Designing a minibinder against DJ-1

The target is protein DJ-1 from Plasmodiidae, possibly just one domain of it. The site of interest is made largely of loops and nearby helices, where hydrophobic side chains lie among polar and charged ones. All structures here are computed, and every shift in binding is a prediction, not a measurement.

Target sequence: MSGKKTALVAVASGSEDVEYITVVDVLRRAGVHVTTASVEKSEQVCLQSKNVVLADTTISKVRNNIYDVLVIPGGMKGSNTISECSEFIDMLKEQKANNRLYAAICAAPETVLDRHSLIDDVEAVAYPSFERNFKHIGKGRVCVSKNCITSVGPGSAVEFGLKIVEHLLGRQVALSLASGFLLHPAVTF

Starting binder sequence: SREKERMLRRLERIKRILQREVAYIKRILMDEDVDDPIEMNELEFELWQLSRALDRVERLMEEVRA

Structure prediction before any mutation:
């Protein structure tokens, strides 16, 4: 009997509001146990559009935990701060080495994943202009390549979360969630 | 051909100019002084426009090489 799936969503001051909140919301609606973790000393962070949020914990407190997925929101400043957190980068390296899922959206595929050589062997997408130097530029609004899921920006955040749900829990769970979320019928993921 | 080589050099120069503009906008977005959501959106729209321009230049270079 498989246990409940778990996710860690990193956050920093300057993280993109829609991307951070949407992925957390979508994963929790799917029944994933989501831990939000600030990469800074404080659990309180001020998002890119000035929404102040309180993360569940800090990275330093959970650095030894194992999650079914690690998720990185965008925001240029926020994702750069996440990229500088060596404890979280070590978690990402372990995630990849053990073939567990990791995911990034918007600027983060470049500022975090590519910067730390975590997508050299996979296709990936990012916010326009951030993907141009990837070794393997992916296609679409959400790209799945091996155990890496990437997406382009805040307008694709629901699709990004649903694709993570699909990978963890299956296509039918993701489709049911999309219906209840009232995903626009023209959008496919 | 020498004509194709000159055209490719011109396109490569335009590509480099566009790439420098992308790098400049990215540096502005890193600056803590740019925390106005309206200005942030305008800068992101510029990145989108520059990315489309780069795509068009790269397509032209491919057409010239063929």
């Amino acid at each position: 009997m498989s246990g409940k799936k778990t996710a860690l969503v990193a956050v920093a001051s300057g993280s993109e509001d829609v991307e951070y909140i949407t992925v957390v919301d979508v994963l929790r609606r799917a029944g994933v146990h989501v831990t939000t973790a600030s990469v800074e000393k404080s659990e309180q962070v001020c998002l890119q559009s000035k929404n102040v949020v309180l993360a569940d914990t800090t990275i330093s407190k959970v650095r030894n935990n194992i999650y079914d997925v690690l998720v990185i929101p965008g925001g240029m400043k926020g994702s750069n701060t996440i990229s500088e957190c060596s404890e979280f980068i070590d978690m990402l390296k372990e995630q990849k080495a053990n073939n567990r899922l990791y995911a990034a959206i918007c600027a983060a595929p470049e500022t975090v994943l590519d910067r730390h050589s975590l997508i050299d062997d996979v296709e990936a997408v990012a916010y326009p202009s951030f993907e141009r130097n990837f070794k393997h530029i992916g296609k679409g609004r959400v790209c799945v390549s091996k155990n890496c899921i990437t997406s382009v920006g805040p307008g694709s955040a629901v699709e990004f979360g649903l694709k993570i749900v699909e990978h963890l829990l299956g296509r039918q769970v993701a489709l049911s969630l999309a219906s209840g979320f009232l995903l626009h019928p023209a959008v496919t993921f | 051909s020498r004509e194709k080589e000159r055209m490719l050099r011109r396109l490569e120069r335009i590509k480099r100019i566009l790439q420098r503009e992308v790098a400049y906008i990215k540096r502005i977005l890193m600056d803590e002084d740019v925390d106005d959501p309206i200005e942030m959106n305008e800068l992101e729209f510029e990145l989108w426009q520059l990315s489309r321009a780069l795509d068009r230049v790269e397509r032209l270079m491919e057409e010239v090489r063929a």

The binder has 66 residues and meets the target with two helices and the loop between them. Helix 1 lies against target M76, N80, S129 and F130, the loop reaches target K50, and helix 2 runs past target Q48, Y127, P128, S129 and R132. Each step makes one or more swaps in the current lead, the best binder so far.

1. What follows from swapping K to R at position 26, L to H at position 29 and L to W at position 47? In helix 1, K26 touches target M76, S129 and F130, and L29 touches M76; in helix 2, L47 grazes target Y127 through F130. The variant is predicted to bind far worse. It has no reliable placement on the target. Added bulk or lost hydrophobic contact could be responsible, but no single swap can be blamed.

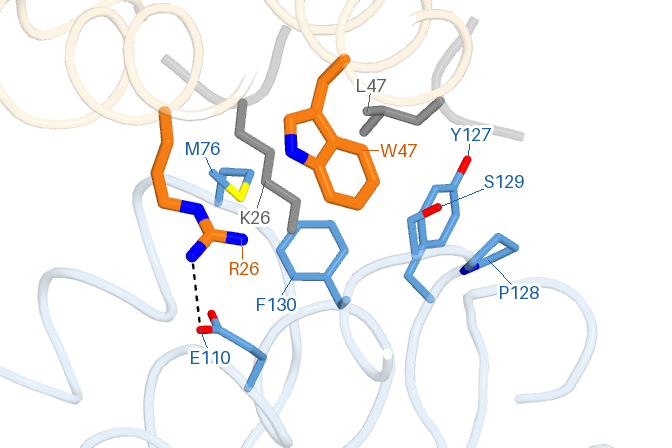
K to R at position 26 and L to W at position 47 near target M76, E110 and Y127 through F130, with old side chains gray, new ones orange and target residues blue. Throughout, dashed lines are the polar contacts of just the one model drawn; some don't hold up in repeat predictions, and the text doesn't count them.

2. How does the binder fare with M to I at position 30, F to P at position 45 and E to N at position 58? M30, in helix 1, rests on target M76 and N80. In helix 2, F45 has no lasting contact, and E58 forms a salt bridge with target R132. The result is far inferior by the score, and its position is uncertain. Proline may disrupt helix 2, though the other swaps could also matter.

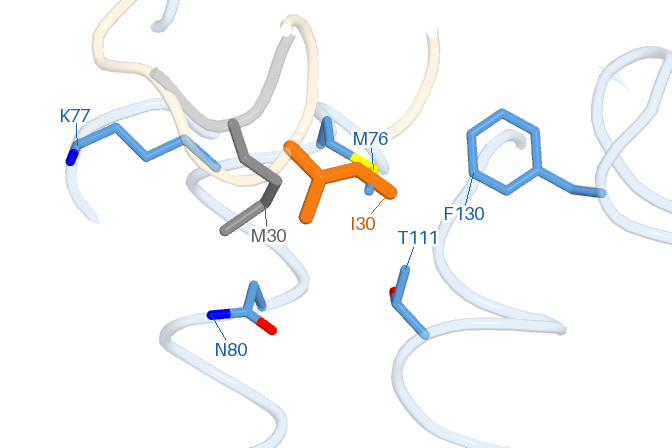
M to I at position 30, overlaid on the earlier design's pose, near target M76, K77 and N80.

3. What about S to N at position 51 alone? This helix 2 serine sits against target P128 and S129 and hydrogen bonds to R132. The swap is expected to hurt greatly. No dependable bound arrangement emerges, suggesting that asparagine, although also polar, is too large or differently shaped for this spot.

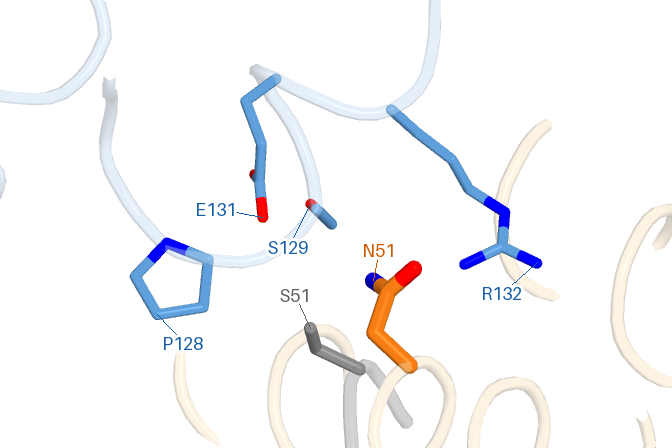
S to N at position 51 beside target P128, S129 and R132.

4. What comes of K to V at position 26, L to F at position 29 and W to L at position 48? Binder K26 and L29 share target M76, and K26 also touches F130 and hydrogen bonds to the S129 backbone. W48, in helix 2, covers target P128. The set is predicted to be very harmful, leaving the binder without a clear placement. All the new residues are hydrophobic, so shape or polar bonding probably matters too.

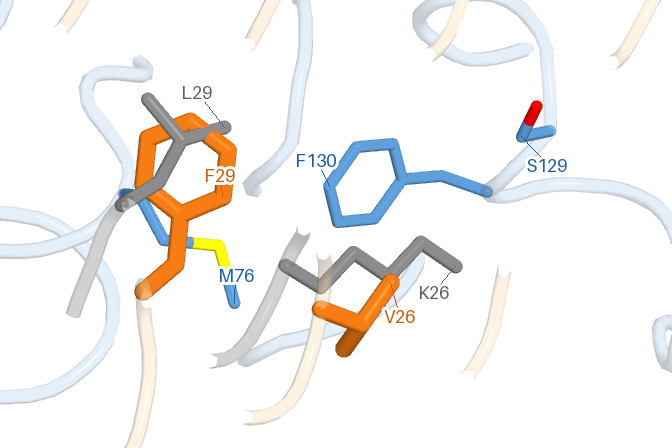
K to V at position 26 and L to F at position 29 near target M76, S129 and F130.

5. Does L to I at position 47 make a difference? The leucine only brushes target Y127 through F130. The variant is predicted to bind better and replaces the start as the current lead. I47 still touches lightly, but target K77 now meets binder M30 and forms backbone hydrogen bonds with binder D31 and V34. Packing is lost between binder K26 and target S129, and between binder E44 and target Y127. Isoleucine's different branching may let the binder settle toward K77.

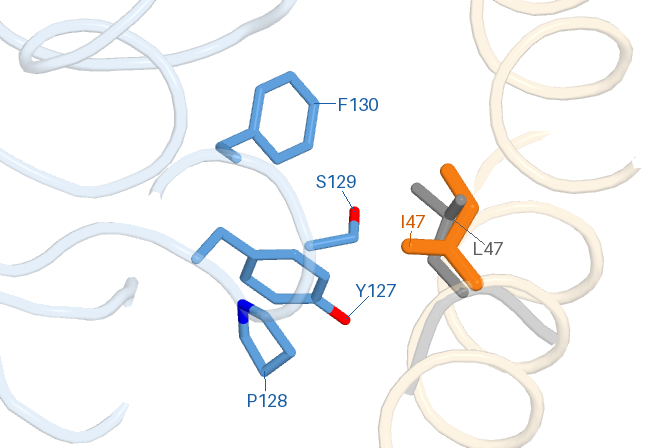
L to I at position 47 beside target Y127 through F130.

6. What does I to Q at position 28 do? This helix 1 residue makes no consistent contact with the target. The swap is predicted to be harmless but no improvement, and it is not kept. Glutamine finds no partner either, which probably explains the tolerance.

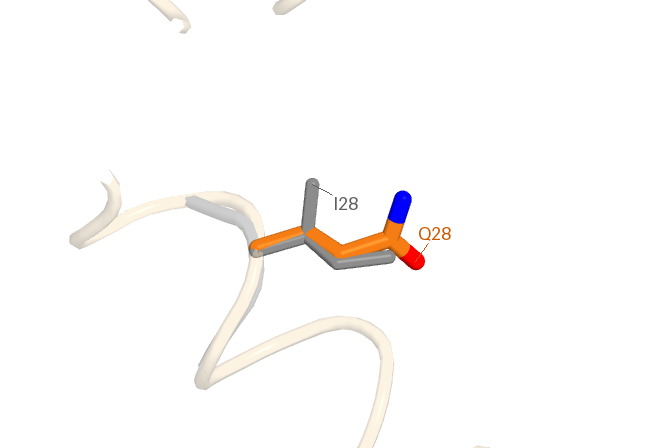
I to Q at position 28, with no target residue near enough to draw.

7. How does L to F at position 54 turn out? The leucine, in helix 2, leans on target R132. The swap is expected to help and joins the current lead. F54 keeps that contact, plausibly because a flat ring suits arginine's flat charged group. Elsewhere, binder V22 reaches target S129 and binder E44 hydrogen bonds to target Q48, while binder E58 loses its salt bridge to R132.

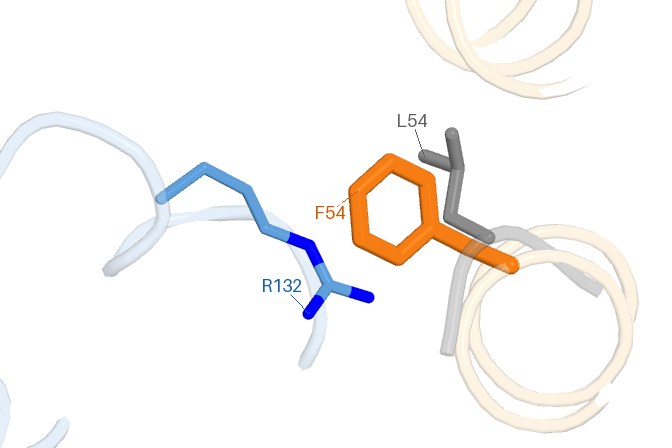
L to F at position 54 beside target R132.

8. What happens on reversing a charge, with K to E at position 15? This helix 1 lysine has no regular partner on the target. Predicted binding is about the same, so the current lead stays. The glutamate also lacks steady contact, suggesting that charge matters little here.

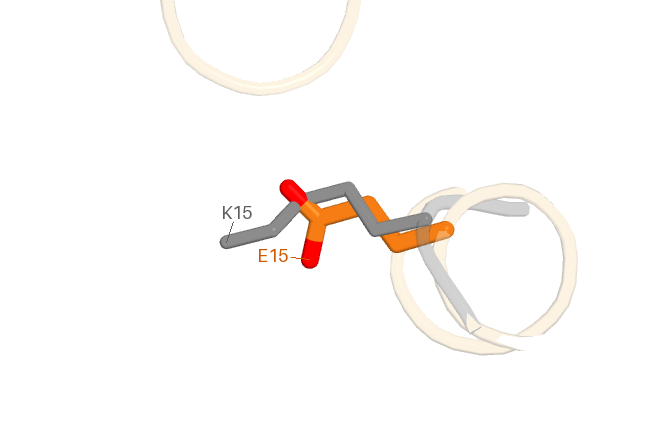
K to E at position 15, with no target residue within drawing range.

9. What is the effect of D to Y at position 35? This loop aspartate holds target K50 through a salt bridge and a backbone hydrogen bond. The variant is expected to be a much weaker binder. Tyrosine keeps the backbone bond and lies against K50, but the salt bridge disappears, as does binder M30's contact with target K77. Packing apparently cannot replace the charge pair.

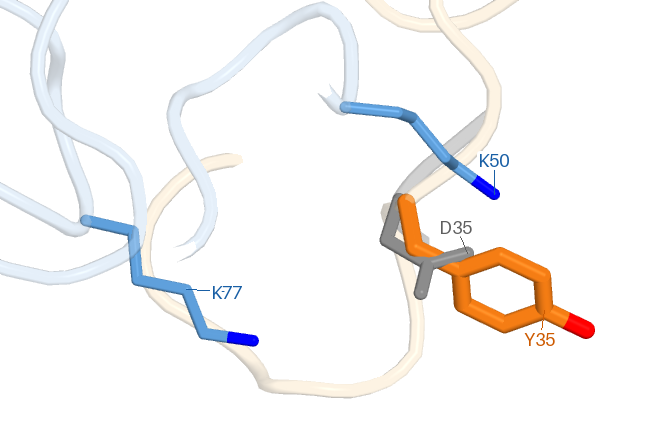
D to Y at position 35 near target K50 and K77.

10. How does M to Q at position 30 compare? The methionine now touches target M76, K77 and N80. The swap is predicted to be very harmful, and the binder can no longer be placed with confidence. Glutamine is similar in length but much more polar, so this patch seems to need methionine's flexible, hydrophobic chain.

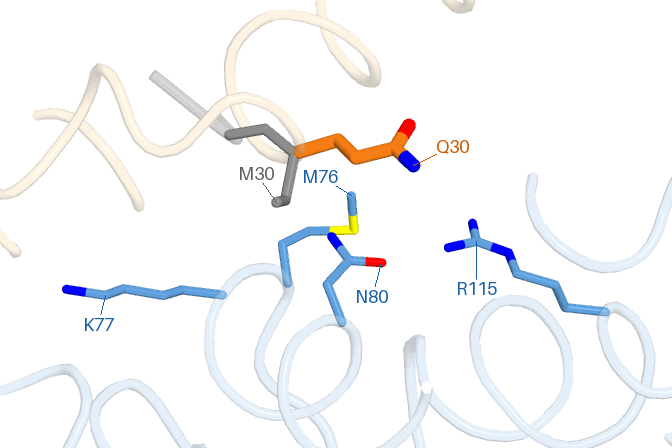
M to Q at position 30 near target M76, K77 and N80.

11. What does V to F at position 22 bring? The valine, in helix 1, rests against target S129. The variant is predicted to bind worse. Its ring reaches both target S129 and F130, binder I47 gains contacts with the same pair, and binder S51 meets S129. These added contacts do not explain the decline, though the ring may be an awkward fit.

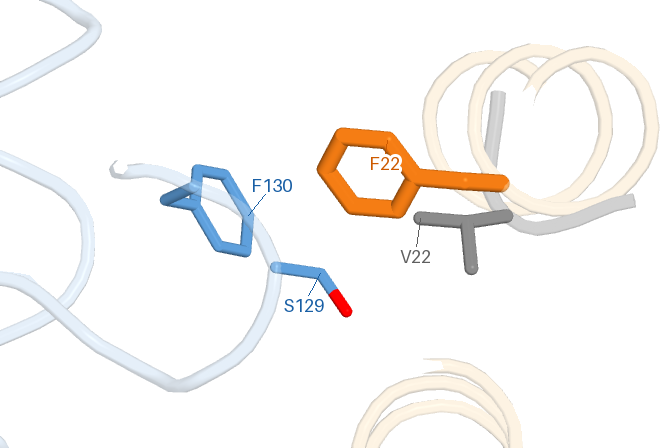
V to F at position 22 beside target S129 and F130.

12. What results from Q to M at position 19, M to I at position 40 and E to M at position 44? Q19, in helix 1, skims target R132. In helix 2, M40 touches target Q48, while E44 hydrogen bonds to Q48 and has a backbone bond with target Y127. The variant is superior by the score, and all three swaps enter the current lead. M19 lies against R132, and I40 still touches Q48. M44 gives up the Q48 bond, keeps the backbone bond and nestles against target Y127 and F130. Binder I47 also gains packing with F130, and binder W48 with Y127. Fuller hydrophobic cover of these rings is a plausible reason, but the credit cannot be divided.

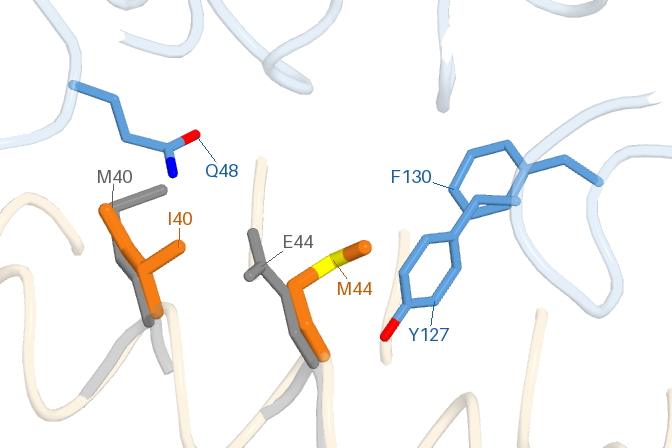
E to M at position 44 and M to I at position 40 near target Q48, Y127 and F130.

13. Does W to Y at position 48 change anything? The tryptophan spans target Y127 and P128. The swap is predicted to be roughly neutral, and W48 stays. Tyrosine covers the same pair, while binder I47 and S51 gain contacts with target S129. Either aromatic ring seems able to do the job.

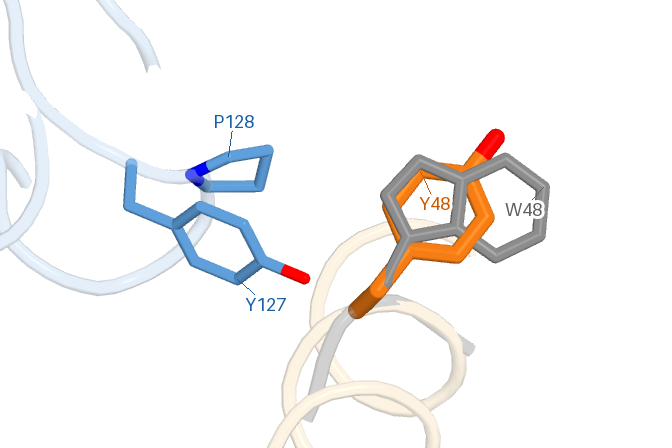
W to Y at position 48 beside target Y127 and P128.

14. What about K to Q at position 26, P to H at position 37 and F to Y at position 54? K26 touches target M76 and F130 and now forms a salt bridge with target E110. P37, in helix 2, meets target S49 and K50, and F54 meets target R132. The combination is expected to hurt greatly. Q26 keeps its packing but lacks the salt bridge, H37 retains only S49, and Y54 stays on R132. The lost charge pair is a reasonable suspect, though it is not tested alone.

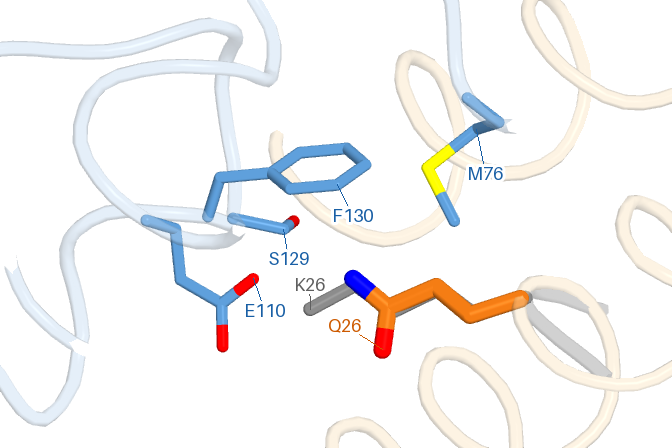
K to Q at position 26 near target M76, E110, S129 and F130.

15. How does the binder respond to V to P at position 22? The valine's partner is still target S129. The variant is far inferior by the score. Proline hardly reaches S129, which binder K26 now engages, while binder M30 and V34 lose target K77 and binder I47 loses target Y127. Proline cannot donate a helical hydrogen bond, so it may distort helix 1 and shift distant contacts.

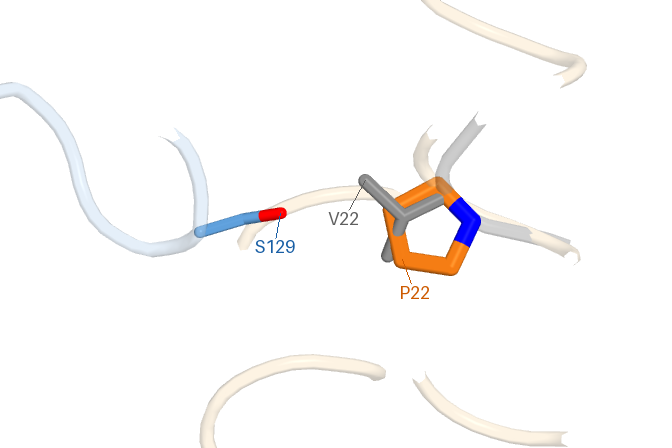
V to P at position 22 beside target S129.

16. What happens in the loop with E to F at position 32, V to P at position 34 and D to S at position 35? E32 grazes target K77, V34 has a backbone hydrogen bond with it, and D35 pairs with target K50. The variant is predicted to bind far worse. F32 and P34 make no lasting contact, and S35 keeps only the backbone bond to K50. K77 now touches binder D33 and loses binder M30. Weakened polar links to both lysines probably contribute.

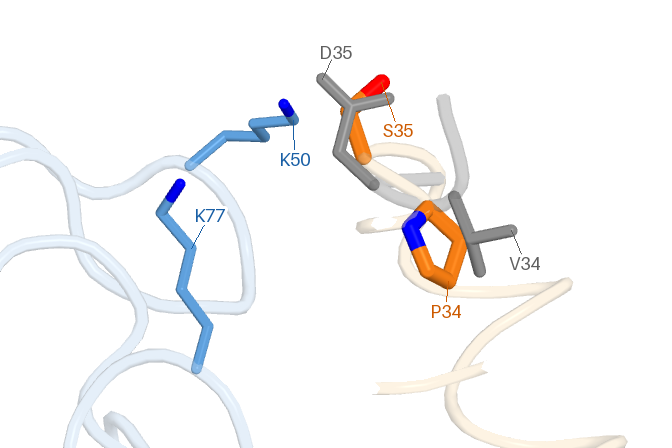
D to S at position 35 and V to P at position 34 near target K50 and K77.

17. What follows from K to N at position 26, M to Y at position 30 and F to E at position 54? K26 engages target M76, E110 and F130, M30 sits on target M76, K77 and N80, and F54 covers target R132. The variant is expected to be a far weaker binder. With no trustworthy placement, its contacts cannot explain why, though disturbing several contact points at once is a likely cause.

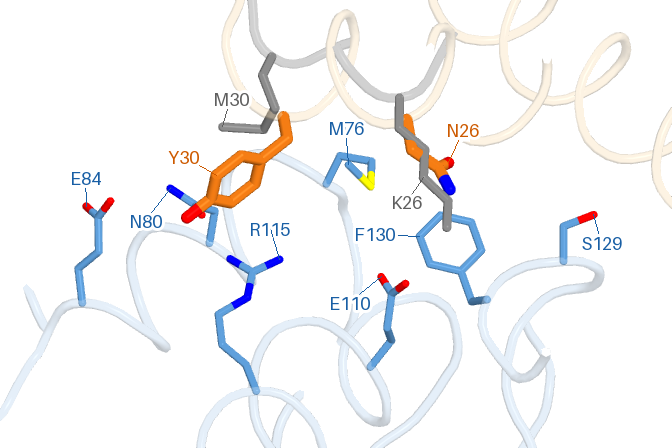
M to Y at position 30 and K to N at position 26, overlaid on the earlier design's pose, near target M76, N80, E110 and F130.

The best design is the one from step 12, which also carries the swaps from steps 5 and 7. It is predicted to bind far better than the start, and its interface is modelled with confidence.

Final binder sequence: SREKERMLRRLERIKRILMREVAYIKRILMDEDVDDPIEINELMFEIWQLSRAFDRVERLMEEVRA

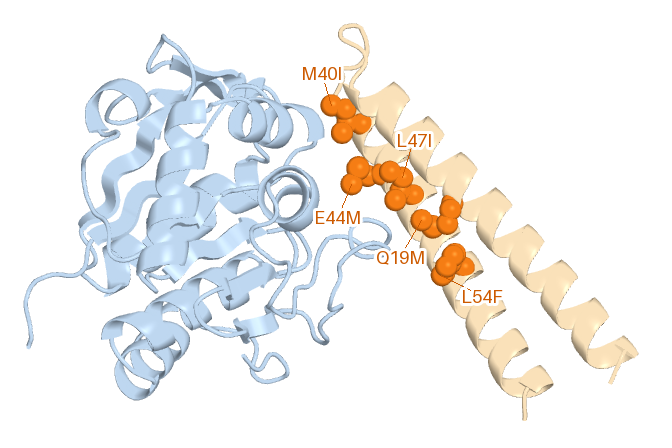
The whole final complex, with the target pale blue, the binder pale orange and side chains that differ from the start as orange spheres.

The predictions favor hydrophobic cover of this site, framed by matching charges. On helix 1, that means L29 and a flexible M30 against target M76, a compact V22 against target S129, and a positive K26 reaching target E110. In the loop, they favor a negative D35 for target K50 and backbone bonds from D31 and V34 to target K77.

On helix 2, they favor hydrophobic M44 and branched I47 over target Y127 and F130, an aromatic ring at position 48 over target Y127 and P128, and P37 and I40 along target Q48 through K50. Target R132 is best surrounded by the binder's small S51, aromatic F54, acidic D55 and hydrophobic M19. The support for M19, I40 and M44 is as a group, and K26, L29 and P37 are never varied alone.

The predictions argue against proline within the helices at position 22 and possibly 45, extra bulk at positions 22 and 51, a polar amide at position 30, and removing the charge at position 35 or, less certainly, 26. Swaps away from the interface, at positions 15 and 28, are expected to change little, and extra contacts alone do not guarantee better predicted binding.